Designing a nanobody against Fibronectin-binding A

The target is Fibronectin-binding A from commelinids, possibly a single domain of it: MNTADVAAEVKCLRRLIGMRCANVYDITPKTYLFKLMNSSGITESGESEKVLLLMESGVRLHTTQYVRDKNTTPSGFTLKLRKHIRTRRLEDVRQLGYDRIILFQFGLGSNAHFVILELYAQGNILLTDSDFNVMTLLRSHRLL

The starting nanobody, numbered sequentially rather than by an antibody scheme, is: EVQLVESGGGLVQAGGSLRLSCVASGITHGLLFMAWYRQPPGNERDWVATILVELLSYADSVKGRFTVSRDNAKNTLYLQMNSLEPEDTATYYCWDLFALIWGQGTLVTVSS

Co-folded model of the target and the binder:
Amino acid sequence: MNTADVAAEVKCLRRLIGMRCANVYDITPKTYLFKLMNSSGITESGESEKVLLLMESGVRLHTTQYVRDKNTTPSGFTLKLRKHIRTRRLEDVRQLGYDRIILFQFGLGSNAHFVILELYAQGNILLTDSDFNVMTLLRSHRLL
Amino acid sequence: EVQLVESGGGLVQAGGSLRLSCVASGITHGLLFMAWYRQPPGNERDWVATILVELLSYADSVKGRFTVSRDNAKNTLYLQMNSLEPEDTATYYCWDLFALIWGQGTLVTVSS
Repeated sequence: MNTADVAAEVKCLRRLIGMRCANVYDITPKTYLFKLMNSSGITESGESEKVLLLMESGVRLHTTQYVRDKNTTPSGFTLKLRKHIRTRRLEDVRQLGYDRIILFQFGLGSNAHFVILELYAQGNILLTDSDFNVMTLLRSHRLL
Repeated sequence: EVQLVESGGGLVQAGGSLRLSCVASGITHGLLFMAWYRQPPGNERDWVATILVELLSYADSVKGRFTVSRDNAKNTLYLQMNSLEPEDTATYYCWDLFALIWGQGTLVTVSS
């Protein structure tokens, strides 16, 4: 995805603000599926409204209709994400700069957590606390 | 309001070194979301390096030669440029990814 594709996708994904993270699944070492649920109600079919958000580090970000029937054994990264963002409301989605970097805010105040996605080069996904201390990440070879 | 001021540019011979500074004011994120870009004469701005929280990323053309650091007490971002080449000649800009603010730039000229 180029920077214009990212801008357009983020604009669309802002419609998901207000949904809660029900679960996170790893598909591959670089690909993660976030199950979001609408907290406000049930669809006309009697099911809770849900959205599946796919993040592939360095590659893509989009919603999907594809549902995996079974999880593999979740990675340590997936378990860390579940621990901190599951049940939390998605509060913001924004592109950082005019770059291929997207920030997702889950929760508010001191309990907020951020998921930061890089869509360039080999990519990365970071989890931070409300003060932006890194709690876990996919690729650690770049150190400050 | 965020303001960024770059300095430290100048004329240097190939193989030389320079350290650029970017002094920030009004920053609310502690220099956690910053980048360096450069614009060679007659060309578009090229990405040089990104700070994303604790992580640094560098363009392949500068890896091993350029190093980013920061001094939060001085609200200053640094770009240490070593083993400079004529192709590194450009105006260098710091960029706040959160506030969407550019500095005014500092010119680096590398002579052979």

All structures and outcomes here are computed rather than measured, with each effect drawn from a comparison of predicted interfaces.

Relative to the starting design, which serves as the template, is the variant with E to F at position 54 a tighter or a looser binder? Looser, by prediction. In CDR2 of the binder, E54 rests against target V134 and makes a backbone-to-backbone hydrogen bond with target L144. With F54 the complex has no reliably predicted arrangement, so there are no new contacts to compare. The bulky ring may fit this part of the loop poorly, but that is a guess. The template keeps E54.

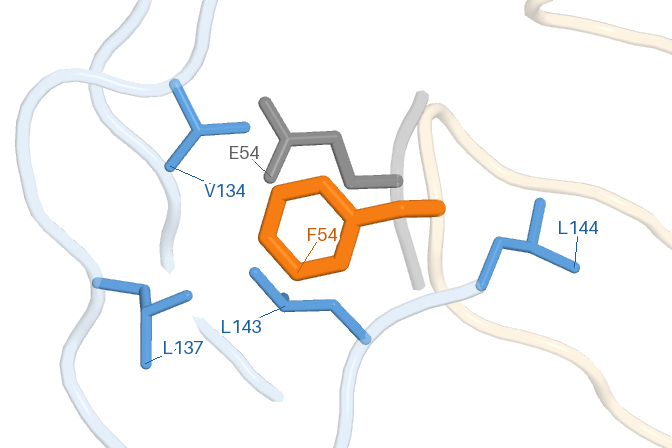
E to F at position 54, with the old side chain in gray, the new one in orange, and target V134, L137, L143 and L144 in blue. The close-ups each come from a single predicted structure, whose polar contacts are dashed; a bond that most other predictions lack is treated as absent in the text.

What is your verdict on F to E at position 98: a help, a hindrance, or neither? A large hindrance to predicted binding. The binder's F98, in CDR3, lies against target R94 and L96, and its backbone hydrogen-bonds to R94. Glutamate might seem a natural partner for arginine, yet this variant cannot be placed on the target with confidence. A plausible reading is that the site needs the broad nonpolar face of the ring. F98 stays.

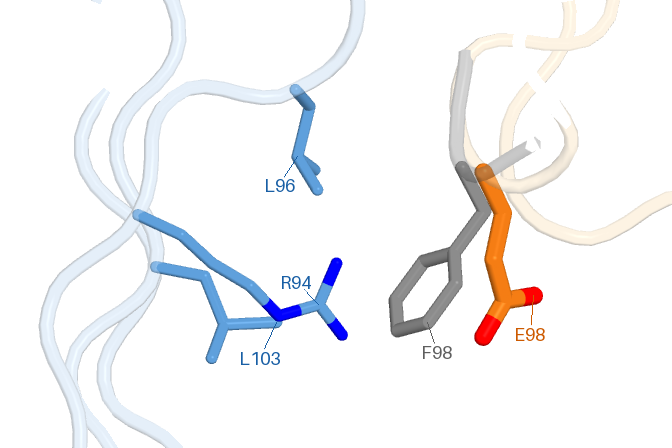
F to E at position 98, with target R94, L96 and L103.

Might the variant with L to R at position 100 be expected to bind more poorly? No; it is predicted to bind far better. In CDR3, the binder's L100 touches only target G97. R100 lies along target G97 and Y98 and hydrogen-bonds to the backbone of target Q95 and G97. Arginine's length and its several donor groups suit exposed backbone carbonyls, which probably explains the gain. Elsewhere, binder W95 gains a hydrogen bond to target D99, while binder W47 and E54 lose contact with target Y120 and V134, respectively. This variant becomes the template.

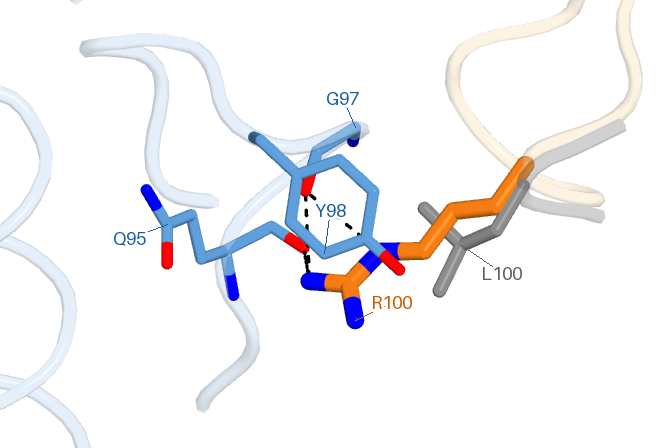
L to R at position 100, with target Q95, G97 and Y98.

What happens to binding with L to K at position 32? It is predicted to go up. The binder's L32, in CDR1, sits against target F132. K32 keeps that contact and adds hydrogen bonds to the backbone of F132 and to target N133. Nearby, binder H29 now meets F132, and binder V53 meets target L126 and T128. In exchange, binder Y37 and W95 lose their hydrogen bonds to target D99, and binder L55 leaves target H141. Lysine offers both a nonpolar stem and a polar tip, but with so much shifting, the gain cannot be pinned on its hydrogen bonds. K32 joins R100 in the template.

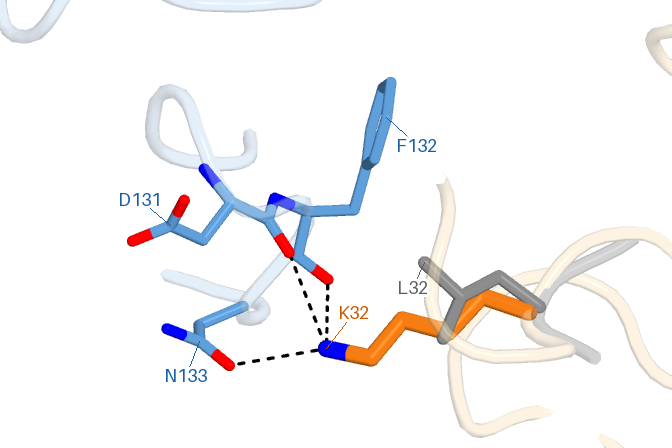
L to K at position 32, with target D131, F132 and N133.

Where does F to N at position 98 belong: stronger binder, weaker binder, or no change? A much weaker binder, as modelled. In the current template, the binder's F98 lies against target R94, and N98 replaces that packing with a hydrogen bond to the same residue. Binder Y37 and L97 also gain contacts with target D99, and binder I51 with target L144. These additions do not make up the loss, which suggests that covering R94 with a ring is worth more than a polar link that must compete with water. The template keeps F98.

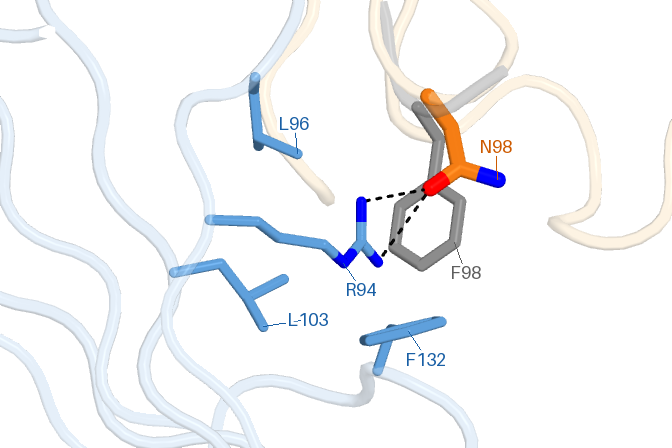
F to N at position 98, with target R94, L96, L103 and F132.

Relative to the template, does L to G at position 97 give a tighter or a looser binder? A far looser one, by prediction. The binder's L97, in CDR3, leans on target L96 and shares a backbone hydrogen bond with target G97. The glycine variant yields no dependable bound structure, so its contacts are unknown. Glycine removes the nonpolar side chain and makes the backbone more flexible, and either effect could unsettle the loop. L97 is retained.

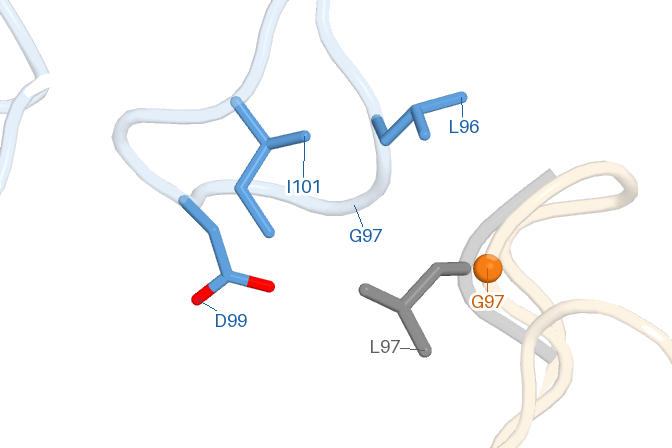
L to G at position 97, laid onto the template's pose, with target L96, G97, D99 and I101.

Would you call L to I at position 56 a help, a hindrance, or neither? Neither, really; predicted binding is about the same. This CDR2 residue of the binder touches target L144 as either leucine or isoleucine. The two are alike in size and nonpolar character, and the contact appears indifferent to where the side chain branches. With nothing gained, the template keeps L56.

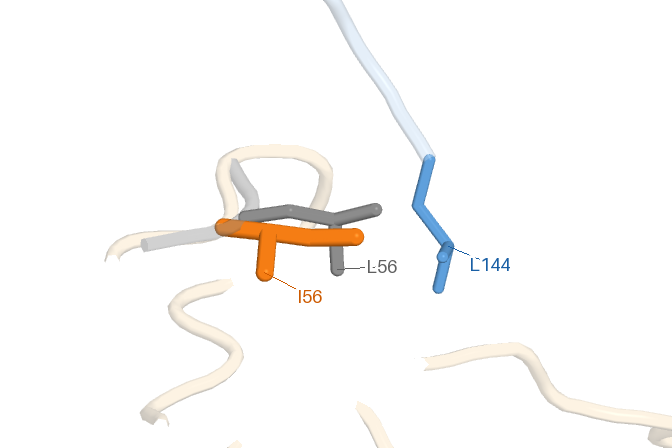
L to I at position 56, with target L144.

Should K to F at position 32 be expected to make binding poorer? No; modelled binding is similar. The binder's F32 still lies against target F132, but it lacks the lysine's hydrogen bonds to that residue's backbone and to target N133. Binder V53 picks up a contact with F132, while binder R100 loses its bond to the backbone of target Q95. The lysine's polar contacts are therefore replaceable, perhaps because fuller packing around F132 compensates for them. K32 remains in the template.

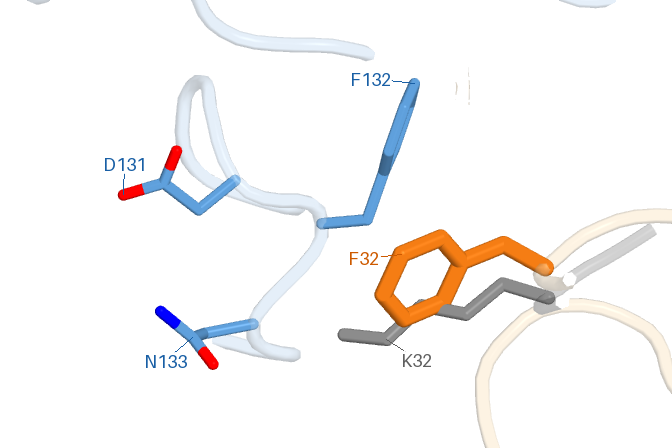
K to F at position 32, with target D131, F132 and N133.

How does binding respond to L to R at position 97? It is predicted to go down. The binder's R97 preserves both the contact with target L96 and the backbone bond with target G97, and it adds a salt bridge to target D99. Binder F98 also reaches target L103. However, binder L52, L55 and W95 lose their packing against target I116, L126 and G97, respectively. The salt bridge apparently does not repay that disturbance, or the cost of bringing a charge into a largely nonpolar spot. The change is dropped.

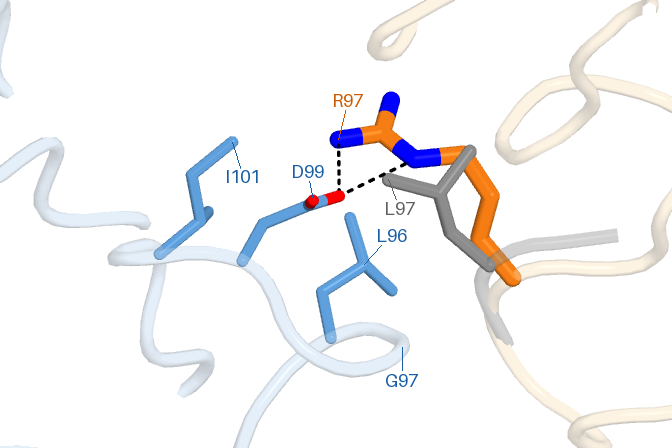
L to R at position 97, with target L96, G97, D99 and I101.

Which bin fits L to I at position 52: stronger binder, weaker binder, or no change? Essentially no change in predicted binding. The binder's L52, in CDR2, touches target I101, I116 and E118, whereas I52 reaches only I101. Further along the loop, binder L56 gains a backbone hydrogen bond with target R142. Either that bond offsets the lost packing, or the lost contacts contribute little. The template keeps L52.

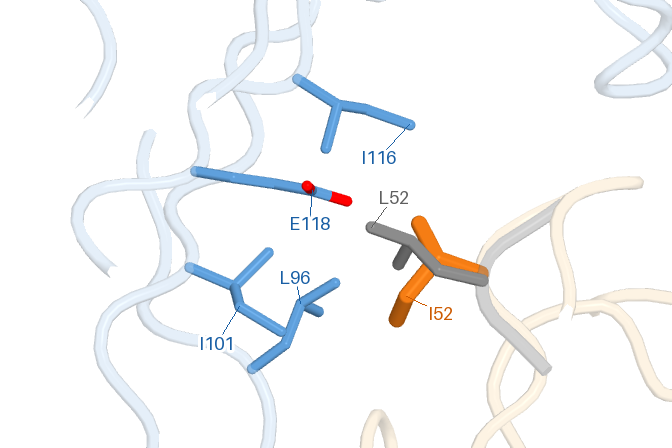
L to I at position 52, with target L96, I101, I116 and E118.

Is the variant with L to F at position 97 tighter or looser than the template? Neither; its predicted affinity roughly matches. Like leucine, the binder's F97 rests on target L96 and holds the backbone bond with target G97. Binder W95 loses its contact with G97, while binder I51 meets target L144 and binder L56 forms a backbone bond with target R142. The site seems to have room for a larger side chain when it is nonpolar, though the extra bulk earns nothing. L97 stays.

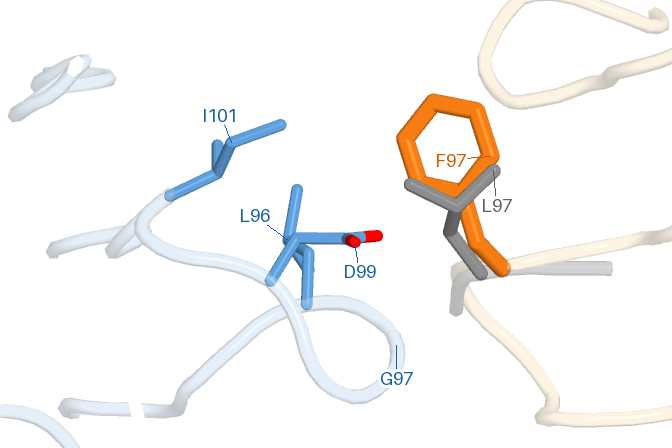
L to F at position 97, with target L96, G97, D99 and I101.

How would you judge R to T at position 100: a help, a hindrance, or neither? A major hindrance, as computed. The binder's T100 still touches target G97, but it gives up the contact with target Y98 and the hydrogen bonds to the backbone of target Q95 and G97. Binder F98 also comes away from target R94. New hydrogen bonds from binder Y37 and W95 to target D99, and from binder L56 to target R142, do not rescue it. Threonine can donate a hydrogen bond, but it is probably too short to reach arginine's partners. R100 is kept.

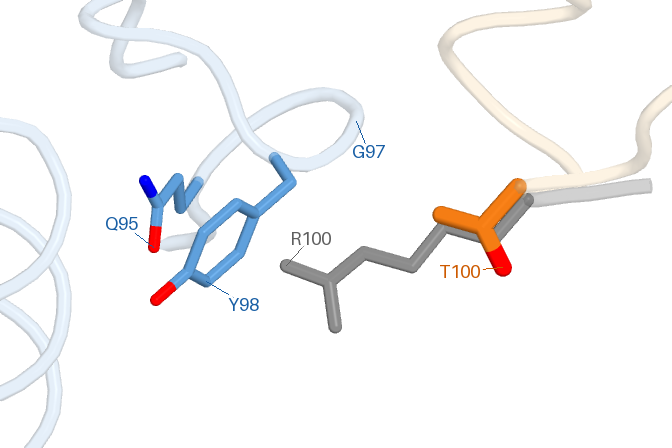
R to T at position 100, with target Q95, G97 and Y98.

Might H to Y at position 29 give a poorer binder? No; similar binding is expected. In CDR1, the binder's H29 lies against target F132, and Y29 does the same. Binder K32 loses its hydrogen bond to target N133, and binder I51 gains a contact with target L144. One flat ring seems to serve about as well as another beside F132. The template keeps H29.

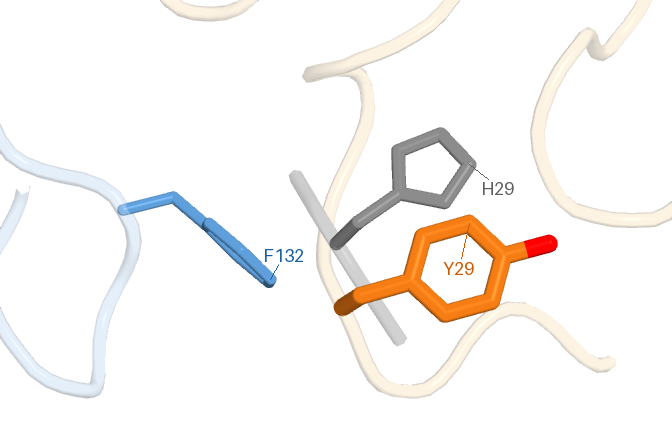
H to Y at position 29, with target F132.

What becomes of binding with H to S at position 29? It goes down in the prediction. The binder's S29 makes no lasting contact with the target, so the histidine's packing against target F132 is gone, and binder V53 also parts from target T128. Binder Y37 and L97 gain contacts with target D99, and binder I51 with target L144, without closing the gap. Since tyrosine is tolerated and serine is not, this position probably needs enough size to reach F132. H29 stays.

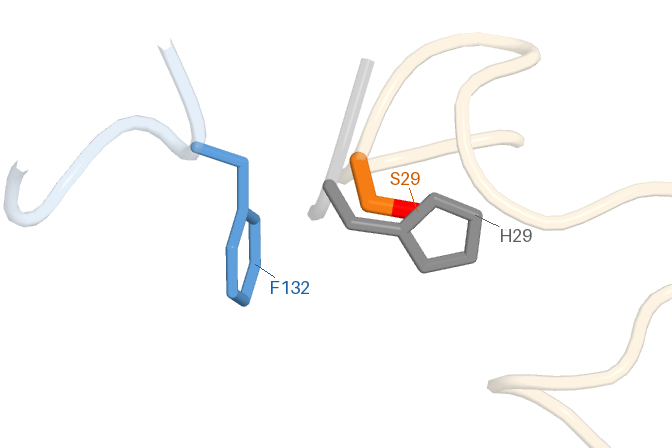
H to S at position 29, with target F132.

How would you sort L to H at position 97: stronger binder, weaker binder, or no change? A far weaker binder, by prediction. The binder's H97 keeps the contact with target L96 and the backbone bond with target G97, and it both touches and hydrogen-bonds to target D99. Binder L55 and F98 gain contacts with target H141 and L96, respectively. The contacts alone do not explain the drop. Size is an unlikely cause, since phenylalanine fits; as with arginine, the trouble may be a polar group partly shut away from water. The template keeps L97.

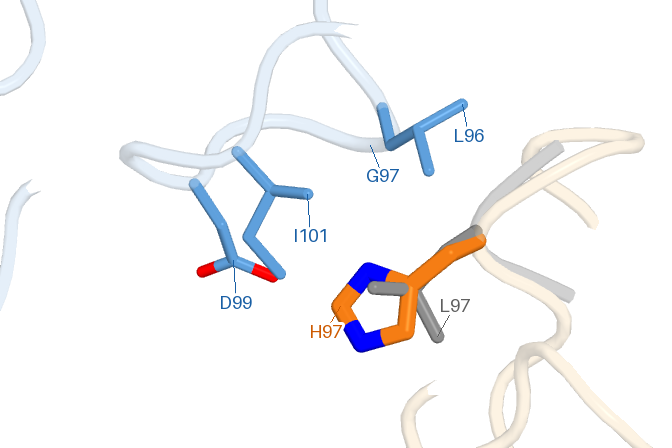
L to H at position 97, with target L96, G97, D99 and I101.

Does F to D at position 98 make a tighter or a looser binder than the template? Much looser, as modelled. Where the binder's F98 lies against target R94, D98 forms a salt bridge with it and also touches target L96. Even with the charges paired, aspartate fares badly, as glutamate and asparagine do. All three lack the large nonpolar ring, which makes its loss the likeliest common cause. F98 is retained.

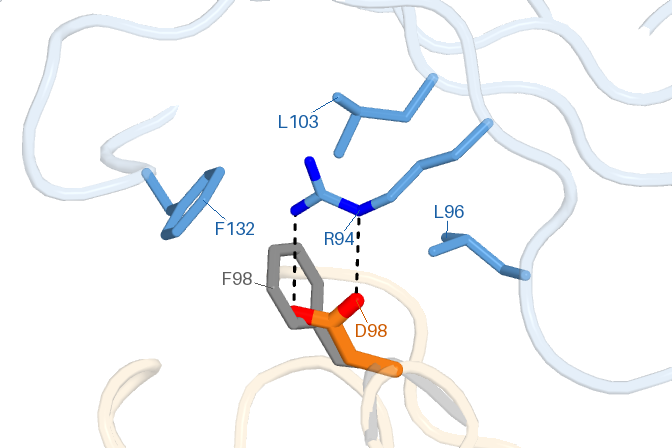
F to D at position 98, with target R94, L96, L103 and F132.

Is L to N at position 52 a help, a hindrance, or neither? Neither; computed binding is about level. The binder's N52 keeps the contact with target I101, loses the one with target I116, and trades packing against target E118 for a hydrogen bond to it. Binder L55 also gains a contact with target N124. This position borders both nonpolar and charged target residues, which may be why leucine, isoleucine and asparagine all serve. The change is not carried forward.

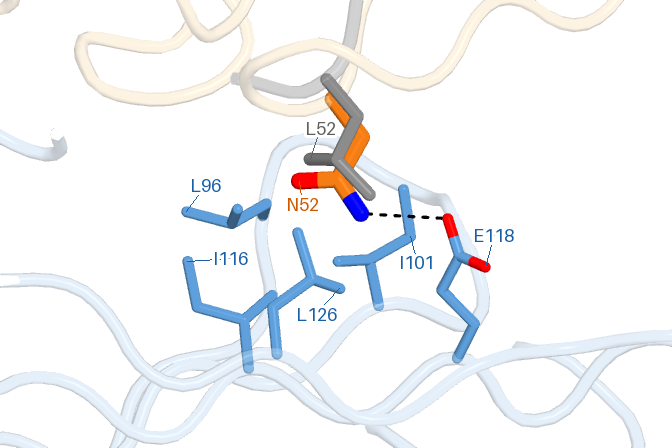
L to N at position 52, with target L96, I101, I116, E118 and L126.

The best design overall carries L to R at position 100 and L to K at position 32. It is predicted to bind far better than the starting nanobody, and its interface is modelled with confidence.

Its sequence is: EVQLVESGGGLVQAGGSLRLSCVASGITHGLKFMAWYRQPPGNERDWVATILVELLSYADSVKGRFTVSRDNAKNTLYLQMNSLEPEDTATYYCWDLFARIWGQGTLVTVSS

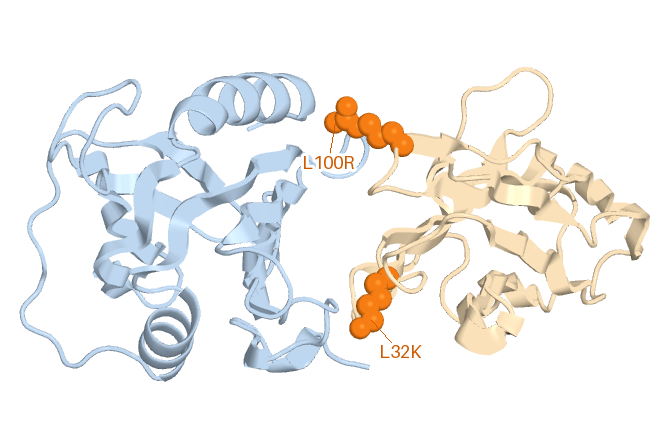
The whole final complex, with the target in pale blue, the binder in pale orange and the side chains that differ from the start as orange spheres.

The predictions favor a binder whose CDR3 fits closely along the target stretch from R94 to Y98. They call for a nonpolar side chain at binder position 97, leucine or phenylalanine, against target L96, and for phenylalanine at 98 against target R94. At binder position 100 they favor arginine, which reaches the backbone of target Q95 and G97. In CDR1, they reward packing around target F132, with histidine or tyrosine at binder position 29 and lysine or phenylalanine at 32. CDR2 is more forgiving in places: position 52 accepts leucine, isoleucine or asparagine, and 56 accepts leucine or isoleucine, though 54 does better with glutamate than with phenylalanine.

The predictions disfavor shrinking the binder's key side chains, as with serine at 29, glycine at 97 or threonine at 100. They also disfavor polar or charged replacements at 97 and 98, even those that form a hydrogen bond or salt bridge with target D99 or R94.